What the bacteriocin-protection protein asks of a small binder

Picture a tryptophan on the surface of a helix: broad, flat and aromatic, with a histidine one helical turn before it and an isoleucine a few residues after. It is the most distinctive residue in the patch we study here, on a bacterial bacteriocin-protection protein. How should a binder of 67 residues treat a surface like that, and what surrounds it? Every structure and every verdict below is computed; none comes from a laboratory measurement, and whether any of these designs really binds is unknown.

The target sequence: MQQIYLKTRGQWRKWLAENHDRNTGIWLVFYKKETGVPTLEYDDVIEEALCFGWVDSIIKKLDENRYIRKLTPRKDDSKWSATNIRRAEQLIQQGLMTKAGIKKIGAARKGGVYKPAKPPQVSIKMPAELERALRKNKQARNYFAHLAPSYQRHFIGWVVIAKRPETRSKRIKESIQLLAQGKKLGLK

The starting binder: SRERRRLRRLIRRLLRILDDDDEDGAEANRLIEEIIDIYAAMGGGEDIVIENADELKDFLRRVLREQ

Here is the predicted structure of the unmutated complex.
């Protein structure tokens, strides 16, 4: 099994692009930080490997200054760590994942070994002033609490997007008035 | 991708609306909801909590640069 030393993430990606479908595995060579020798970062190595459907495994000491990691094509039924699932999801979002990587993910999903956690959500936080206004008006507060989340977000978003303080205050007052009347924002 | 192109189009539309408080708040809310849904489906990054218009604009501009 070949030993390969590469200096940059781009060199590693190029090697994988040219070799991922015709090679059964390699040893990547790493230098310890104190040597000052240019060395791939582990996260960069794993991210590119995932892009092409490869995985790391065994680490071996080579000498006092070097160690090697085994990189191989991922078997279709191999287990996926939560960390590598998160990495793969990020790589898909970044547009770095290749067809080879997607194929391995597809096989893993079909086999039940790739179950991504729900992705983190972007949320619009209830402004403190709106929250205080709701506390002061029981009828508005009760209606708001029983709205479906999408309608709640309409009111919150409308207040949040106000650029000027006077617009924000006006929208808070109008929101409380509508809510106290049992009305949704879309009725404006 | 088609999803990436759609996301960029929606973000650009929302940024124009956010430049003026006199713009239609209902369209802005629809765009926010759709952008967040697409971003989450694409495996968007860290949890982000947006508290004001400036933070929303910063988020939208960052996502636009990343796409």
């Amino acid at each position: 099994m070949q030993q390969i030393y590469l200096k940059t993430r781009g060199q590693w990606r190029k090697w994988l692009a040219e070799n991922h479908d015709r090679n059964t595995g390699i040893w990547l060579v790493f230098y310890k930080k104190e040597t000052g020798v240019p060395t791939l970062e582990y996260d960069d190595v794993i991210e590119e490997a995932l892009c092409f459907g490869w995985v790391d495994s065994i680490i071996k000491k080579l000498d006092e200054n070097r160690y090697i990691r085994k990189l191989t094509p991922r078997k279709d039924d191999s287990k996926w760590s939560a960390t590598n699932i998160r990495r793969a999801e990020q790589l898909i979002q970044q547009g770095l994942m290749t067809k080879a990587g997607i194929k391995k993910i597809g096989a893993a999903r079909k086999g039940g070994v790739y179950k991504p956690a729900k992705p983190p959500q972007v949320s619009i936080k209830m402004p403190a002033e709106l929250e205080r206004a709701l506390r002061k008006n029981k009828q508005a507060r009760n209606y708001f609490a029983h709205l479906a989340p999408s309608y709640q977000r309409h009111f919150i978003g409308w207040v949040v997007i106000a650029k000027r303080p006077e617009t924000r205050s006006k929208r808070i007052k109008e929101s409380i008035q509508l809510l106290a009347q049992g009305k949704k924002l879309g009725l404006k | 991708s088609r999803e990436r192109r759609r996301l960029r189009r929606l973000i650009r539309r929302l940024l124009r609306i956010l430049d003026d408080d006199d713009e239609d708040g209902a369209e802005a809310n629809r765009l926010i909801e759709e952008i967040i849904d697409i971003y989450a489906a694409m495996g968007g990054g860290e949890d982000i909590v947006i508290e004001n218009a400036d933070e929303l604009k910063d988020f939208l501009r960052r996502v636009l640069r990343e796409q």

The tryptophan is the target's W158, with H154 and I161 on the same helix. Beside them runs a target strand, V122, S123 and I124, whose backbone can pair with a strand from the binder. Around both lie many positive charges, among them K125, R153, K163, R164 and R171. In the starting model, the binder's helix 2 lies over much of this surface. Its N29 packs on H154 and hydrogen-bonds to the backbone of H154 and W158, its E33 forms a salt bridge with R153, and its I36 packs on V122 and I124. The binder's I48 and I50 pair with the target strand. In each round we change the running best, and a substitution is carried forward only if the new design scores above it.

Begin with a charge. The binder's D21 sits in the loop before helix 2; what does D21→S do? It scores level with the running best, so D21 stays. That may surprise you, because D21 has a salt bridge with R164, hydrogen bonds to T167 and to the backbone of K163 and R164, and packing on A162, K163 and T167. S21 keeps no steady contact. But the pose shifts, and the neighbouring D22 now packs on A162 and K163 and bonds to the backbone of K163. Perhaps one acid partly stands in for the other beside this basic stretch.

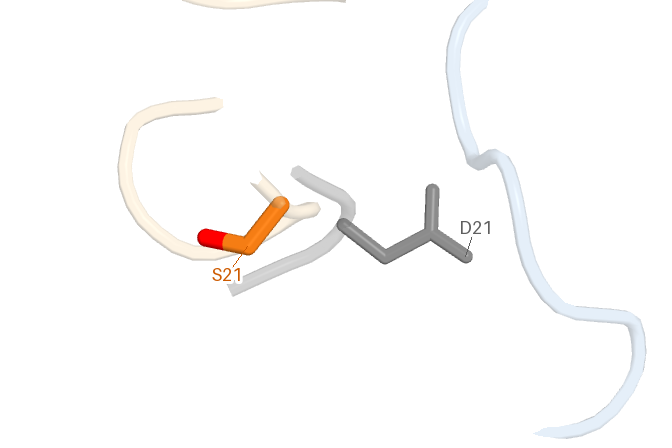
D21→S on the binder, with the old side chain in gray and the new one in orange; no target residue, which would be blue, is close enough to be drawn. Here and below, any dashes link polar atoms that lie close in one sampled model; only those that persist from model to model count as bonds in the text.

Two residues along in the same loop, what if an acid becomes greasy, E23→L? Again the design scores level, and E23 is kept. Before and after, the side chain only grazes the target's R171. A likely reason is that a charge making so little contact has little to lose. The binder's A26 does gain backbone pairing with K188, with no visible benefit to the score.

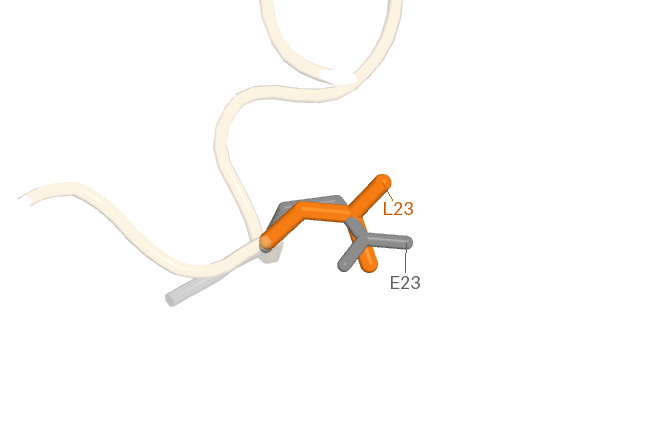
E23→L on the binder; no target residue is close enough to be drawn.

Now two substitutions together: N29→S on helix 2, facing the tryptophan's helix, and L56→F on helix 3. Does a smaller polar group plus a larger aromatic one help? The pair scores below the running best and is dropped. S29 still packs on H154 and bonds to its backbone, but the bond to the backbone of W158 is gone. F56 gains packing on I161, while I48 comes off V122 and V49 comes off K125. Serine's shorter reach may be part of the loss, but the round cannot separate the two changes.

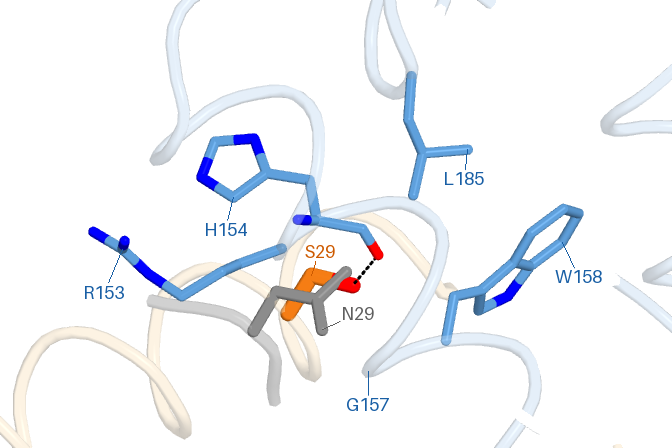
N29→S on the binder, beside the target's R153, H154, G157, W158 and L185.

What about the smallest possible step, G25→A at the start of helix 2? This one scores above the running best and is carried forward. Yet residue 25 only grazes W158 and I161, before and after. Elsewhere the backbone of D19 gains a hydrogen bond to K163, and N29 stops packing on H154. The contacts don't really explain the gain.

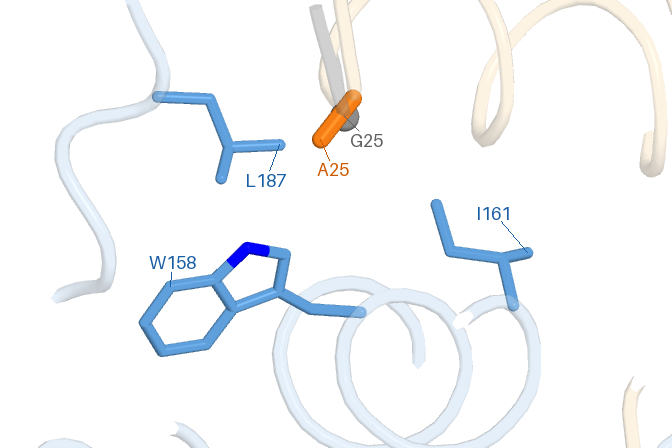
G25→A on the binder, near the target's W158, I161 and L187.

Next, the middle of helix 2, over the target strand. I36 packs on V122 and I124; would an aromatic ring with a hydroxyl do better, I36→Y? It scores far below the running best, and I36 stays. The model no longer settles on a trustworthy pose, so there are no new contacts to interpret. Tyrosine is bulkier than isoleucine, and that bulk may not fit in this setting. Keep the result in mind as one about this substitution made alone.

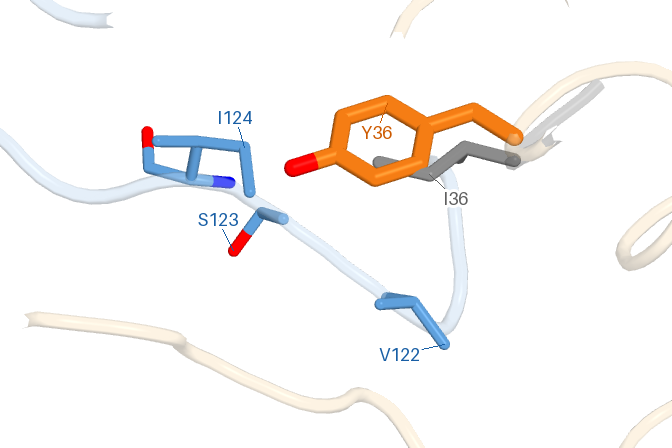
I36→Y on the binder, against the target's V122, S123 and I124.

Suppose three positions at the margins change at once: A28→G and E34→Y on helix 2, and E46→F in the loop before the binder's strand. What then? The trio scores below the running best and is discarded. G28 grazes I161 just as A28 did, Y34 loses a faint touch on T83, and F46 adds only a light touch on V122 to the one on Q121. N29 even gains a hydrogen bond to the backbone of W158. Nothing here accounts for the drop, and no single change can be blamed.

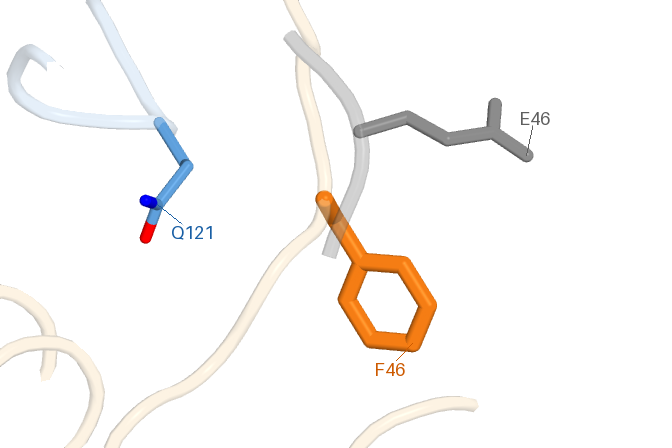
E46→F on the binder, beside the target's Q121.

Can tyrosine lose its hydroxyl, and a lysine its charge? Y39→F, on helix 2, comes with K57→M, on helix 3. Together they score level with the running best, so neither is adopted. F39 keeps the packing on V122 and adds P119 and P120, as a nonpolar ring plausibly would. K57 had sat near the target's K163, like charge facing like, and M57 ends that without making a steady contact of its own. Neither apparent improvement lifts the score.

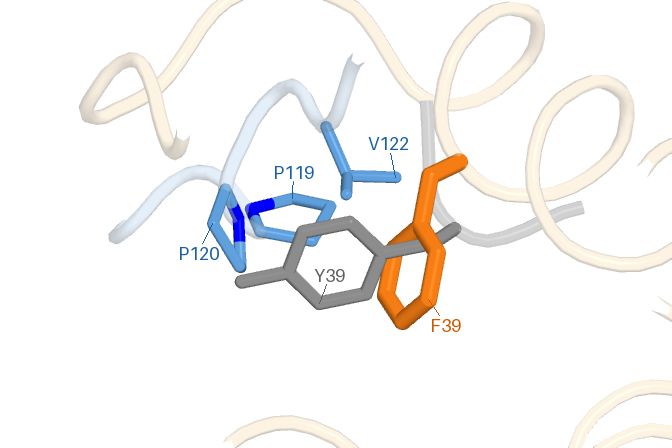
Y39→F on the binder, with the target's P119, P120 and V122.

Back to position 29, this time with N29→T, joined by A53→L at the start of helix 3. Is threonine a fair substitute? The pair scores level with the running best, and the originals remain. N29 had bonded to the backbone of H154 and packed on G157; T29 only grazes H154, W158 and L187. L53 keeps the packing on I161 and adds K163, but loses the backbone pairing with V160. One change may offset the other, though the round can't show it.

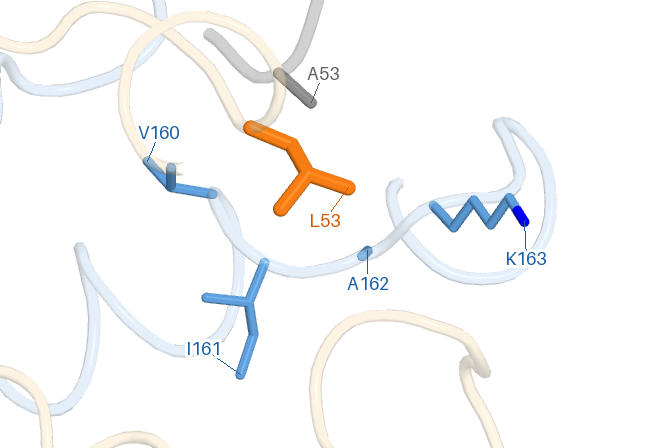
A53→L on the binder, with the target's V160, I161, A162 and K163.

If a residue touches nothing, why not make it reach? Take A40→M on helix 2. It scores level, and A40 stays. The longer M40 does pack on V122, and D47 gains packing on Q121. V122 already has several nonpolar neighbours from the binder, so one more may add little.

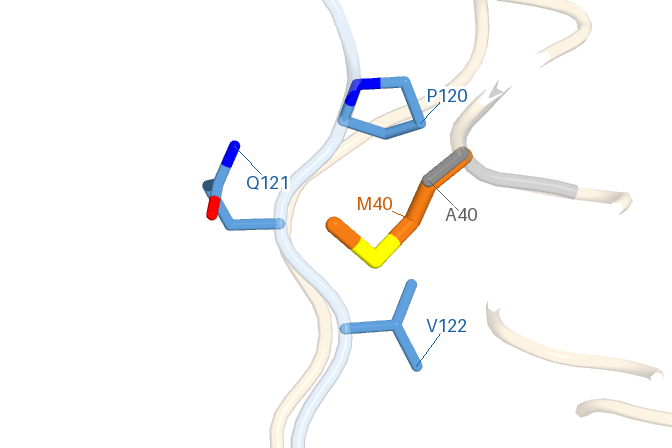
A40→M on the binder, near the target's P120, Q121 and V122.

What does the salt bridge between the binder's E33 and the target's R153 contribute? Test it with E33→I. The design scores below the running best, and E33 is kept. I33 only grazes R153. The likely reason is simple: isoleucine has no charge to offer an arginine.

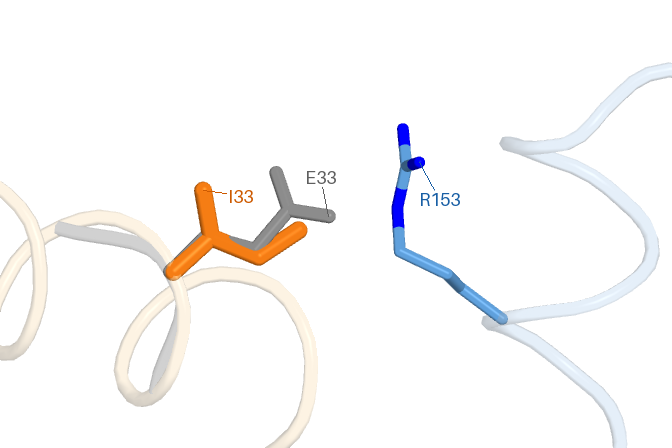
E33→I on the binder, facing the target's R153.

Three more together: L18→I on helix 1, E51→D in the loop after the strand, and F59→N on helix 3. Can the interface absorb them? The trio scores below the running best and goes no further. I18 still packs on I161. D51 still packs on K125, but the backbone hydrogen bond from residue 51 to R168 is lost. N59 gives up the packing that F59 had on V122. Swapping an aromatic ring for a polar side chain beside a valine is a plausible cost, but the blame is shared among three.

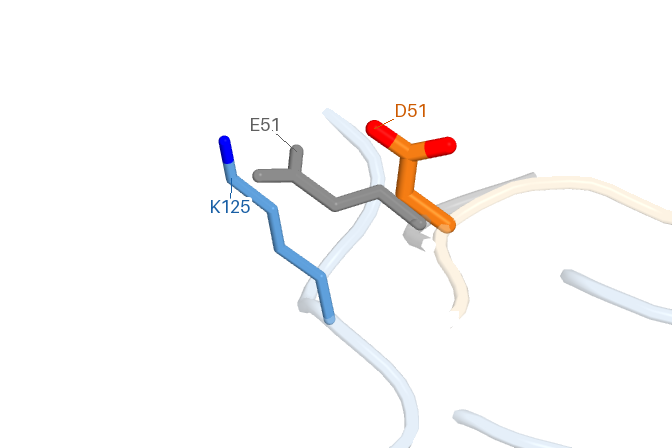
E51→D on the binder, beside the target's K125.

Now tyrosine returns at position 36, in company: I36→Y with E33→D, one turn earlier on helix 2, and D24→S in the loop before it. Does the company matter? The trio scores above the running best and is carried forward. Y36 packs on V122, I124 and R153 and bonds to the backbone of I124. D33 gives up the salt bridge with R153 but packs on H154 and hydrogen-bonds to it. E23 now forms a salt bridge with R171, and A25 packs on W158. Perhaps the shorter acid leaves room for the larger ring beside R153; the round doesn't isolate it.

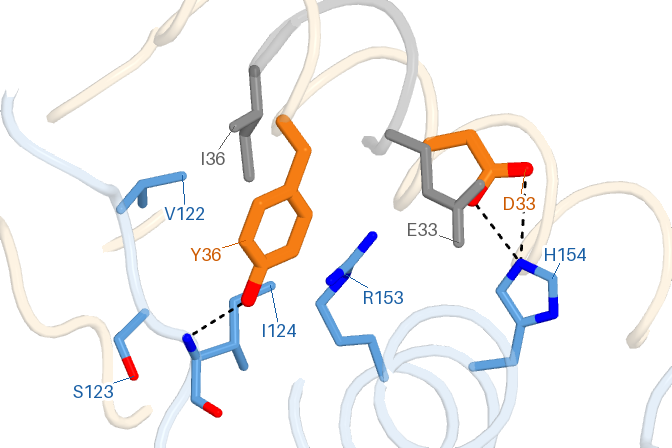
I36→Y and E33→D on the binder, with the target's V122, S123, I124, R153 and H154.

With that new background, what if position 29 turns fully greasy, N29→L? It scores below the running best, and N29 stays. L29 packs on H154 and G157, but the side-chain bond from N29 to the backbone of L185 is gone, and leucine cannot replace it. E23 also loses R171, and A25 loses W158.

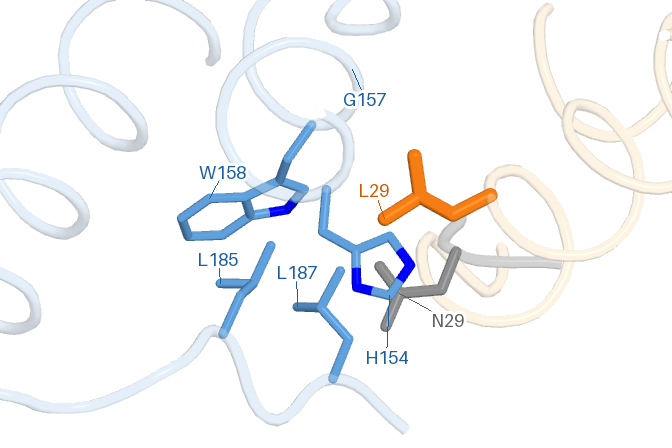
N29→L on the binder, with the target's H154, G157, W158, L185 and L187.

Can a residue with no steady target contact still matter? Try D37→A on helix 2. It scores above the running best and is carried forward. Neither D37 nor A37 makes a steady contact, and no other contact changes, so the interface offers no explanation.

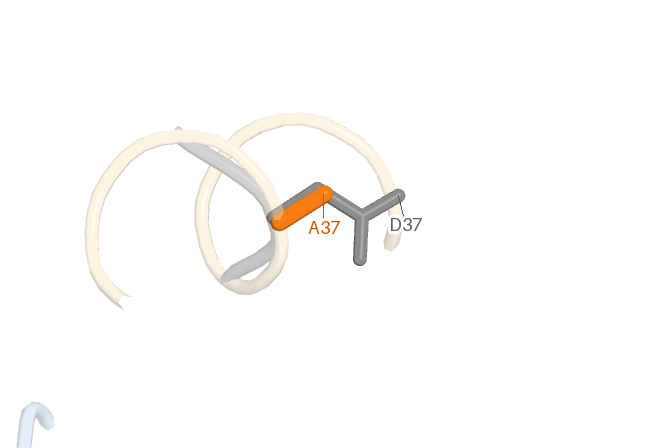
D37→A on the binder; no target residue is close enough to be drawn.

Does that change make leucine welcome at 29? Ask N29→L once more. Again it scores below the running best, and N29 holds its place. The pose shifts, L29 packs on G157 and L187, and the bond to the backbone of L185 disappears, as do E23's salt bridge with R171 and A25's packing on W158. The same lost polarity is the likeliest reason.

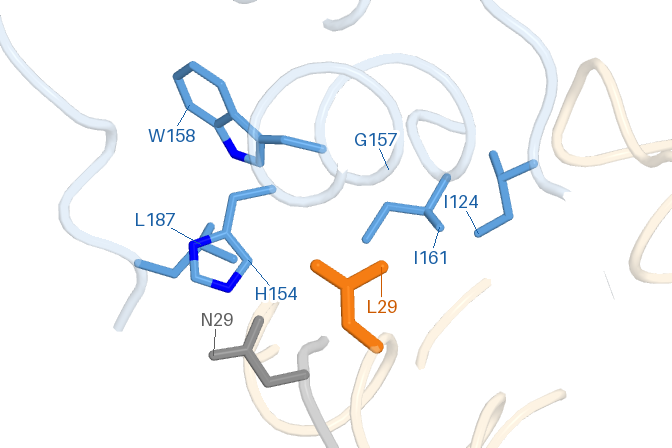
N29→L on the binder in the D37→A background, with the target's I124, H154, G157, W158, I161 and L187.

Finally, the binder's strand and the loop leading into it: D47→P and I50→V. Is less charge and less bulk a good trade? The pair scores above the running best and is carried forward. D47 had packed on Q121 and bonded to its backbone; P47 packs on I102 and R109 instead. V50 loses V122 but keeps I124 and the backbone pairing with S123 and K125. Nearby, E46 gains a salt bridge with K110, and V49 packs on K99 and I102, while E51 loses its salt bridge with K125. Proline's nonpolar surface may suit I102, but the two changes are not separated.

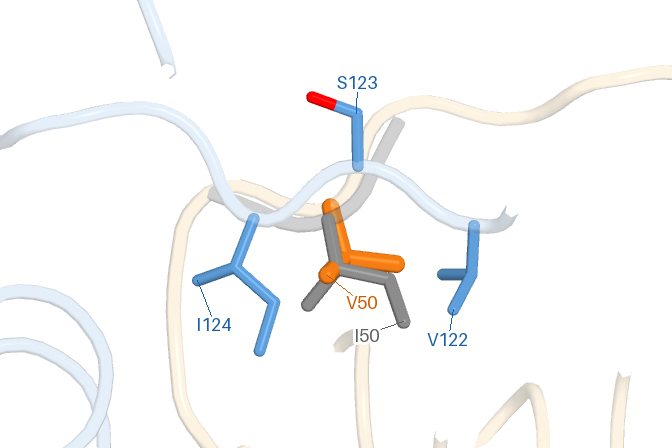
I50→V on the binder, along the target's V122, S123 and I124.

That design is the overall best. It carries D24→S, G25→A, E33→D, I36→Y, D37→A, D47→P and I50→V, scores far above the start, and has a confidently modelled interface.

The best design: SRERRRLRRLIRRLLRILDDDDESAAEANRLIDEIYAIYAAMGGGEPIVVENADELKDFLRRVLREQ

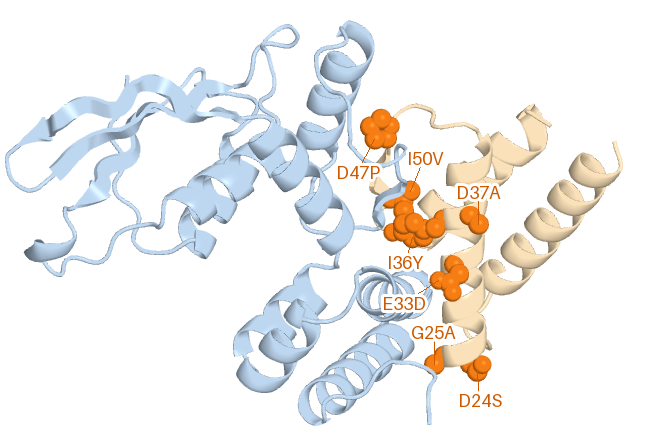
The whole complex, target in pale blue and binder in pale orange, with the side chains that differ from the start as orange spheres.

So what does this target want from a binder, as far as the predictions go? Along the helix of H154 and W158, they favor asparagine at position 29, a polar side chain that can reach the backbone. Leucine falls short there twice on its own, serine falls short alongside another change, and threonine is at best tolerated in a pair. At 33 they favor an acid, near R153 and H154, and isoleucine is one to avoid. At 36 tyrosine is favored only in the right setting: alone it fails badly, while with D33 and S24 it belongs to a winning trio. Against the target strand, the binder's residues 48 to 50 want small or medium nonpolar side chains that leave the backbone pairing intact, and valine at 50 does well together with proline at 47. Acids at 21, 23 and 46 suit the basic rim in the best model, though D21 and E23 could each be replaced in the starting design at no predicted cost. Alanine is favored at 25 and 37 for reasons the contacts don't show. Finally, be wary of adding grease merely to gain contact: methionine at 40 finds V122 and improves nothing.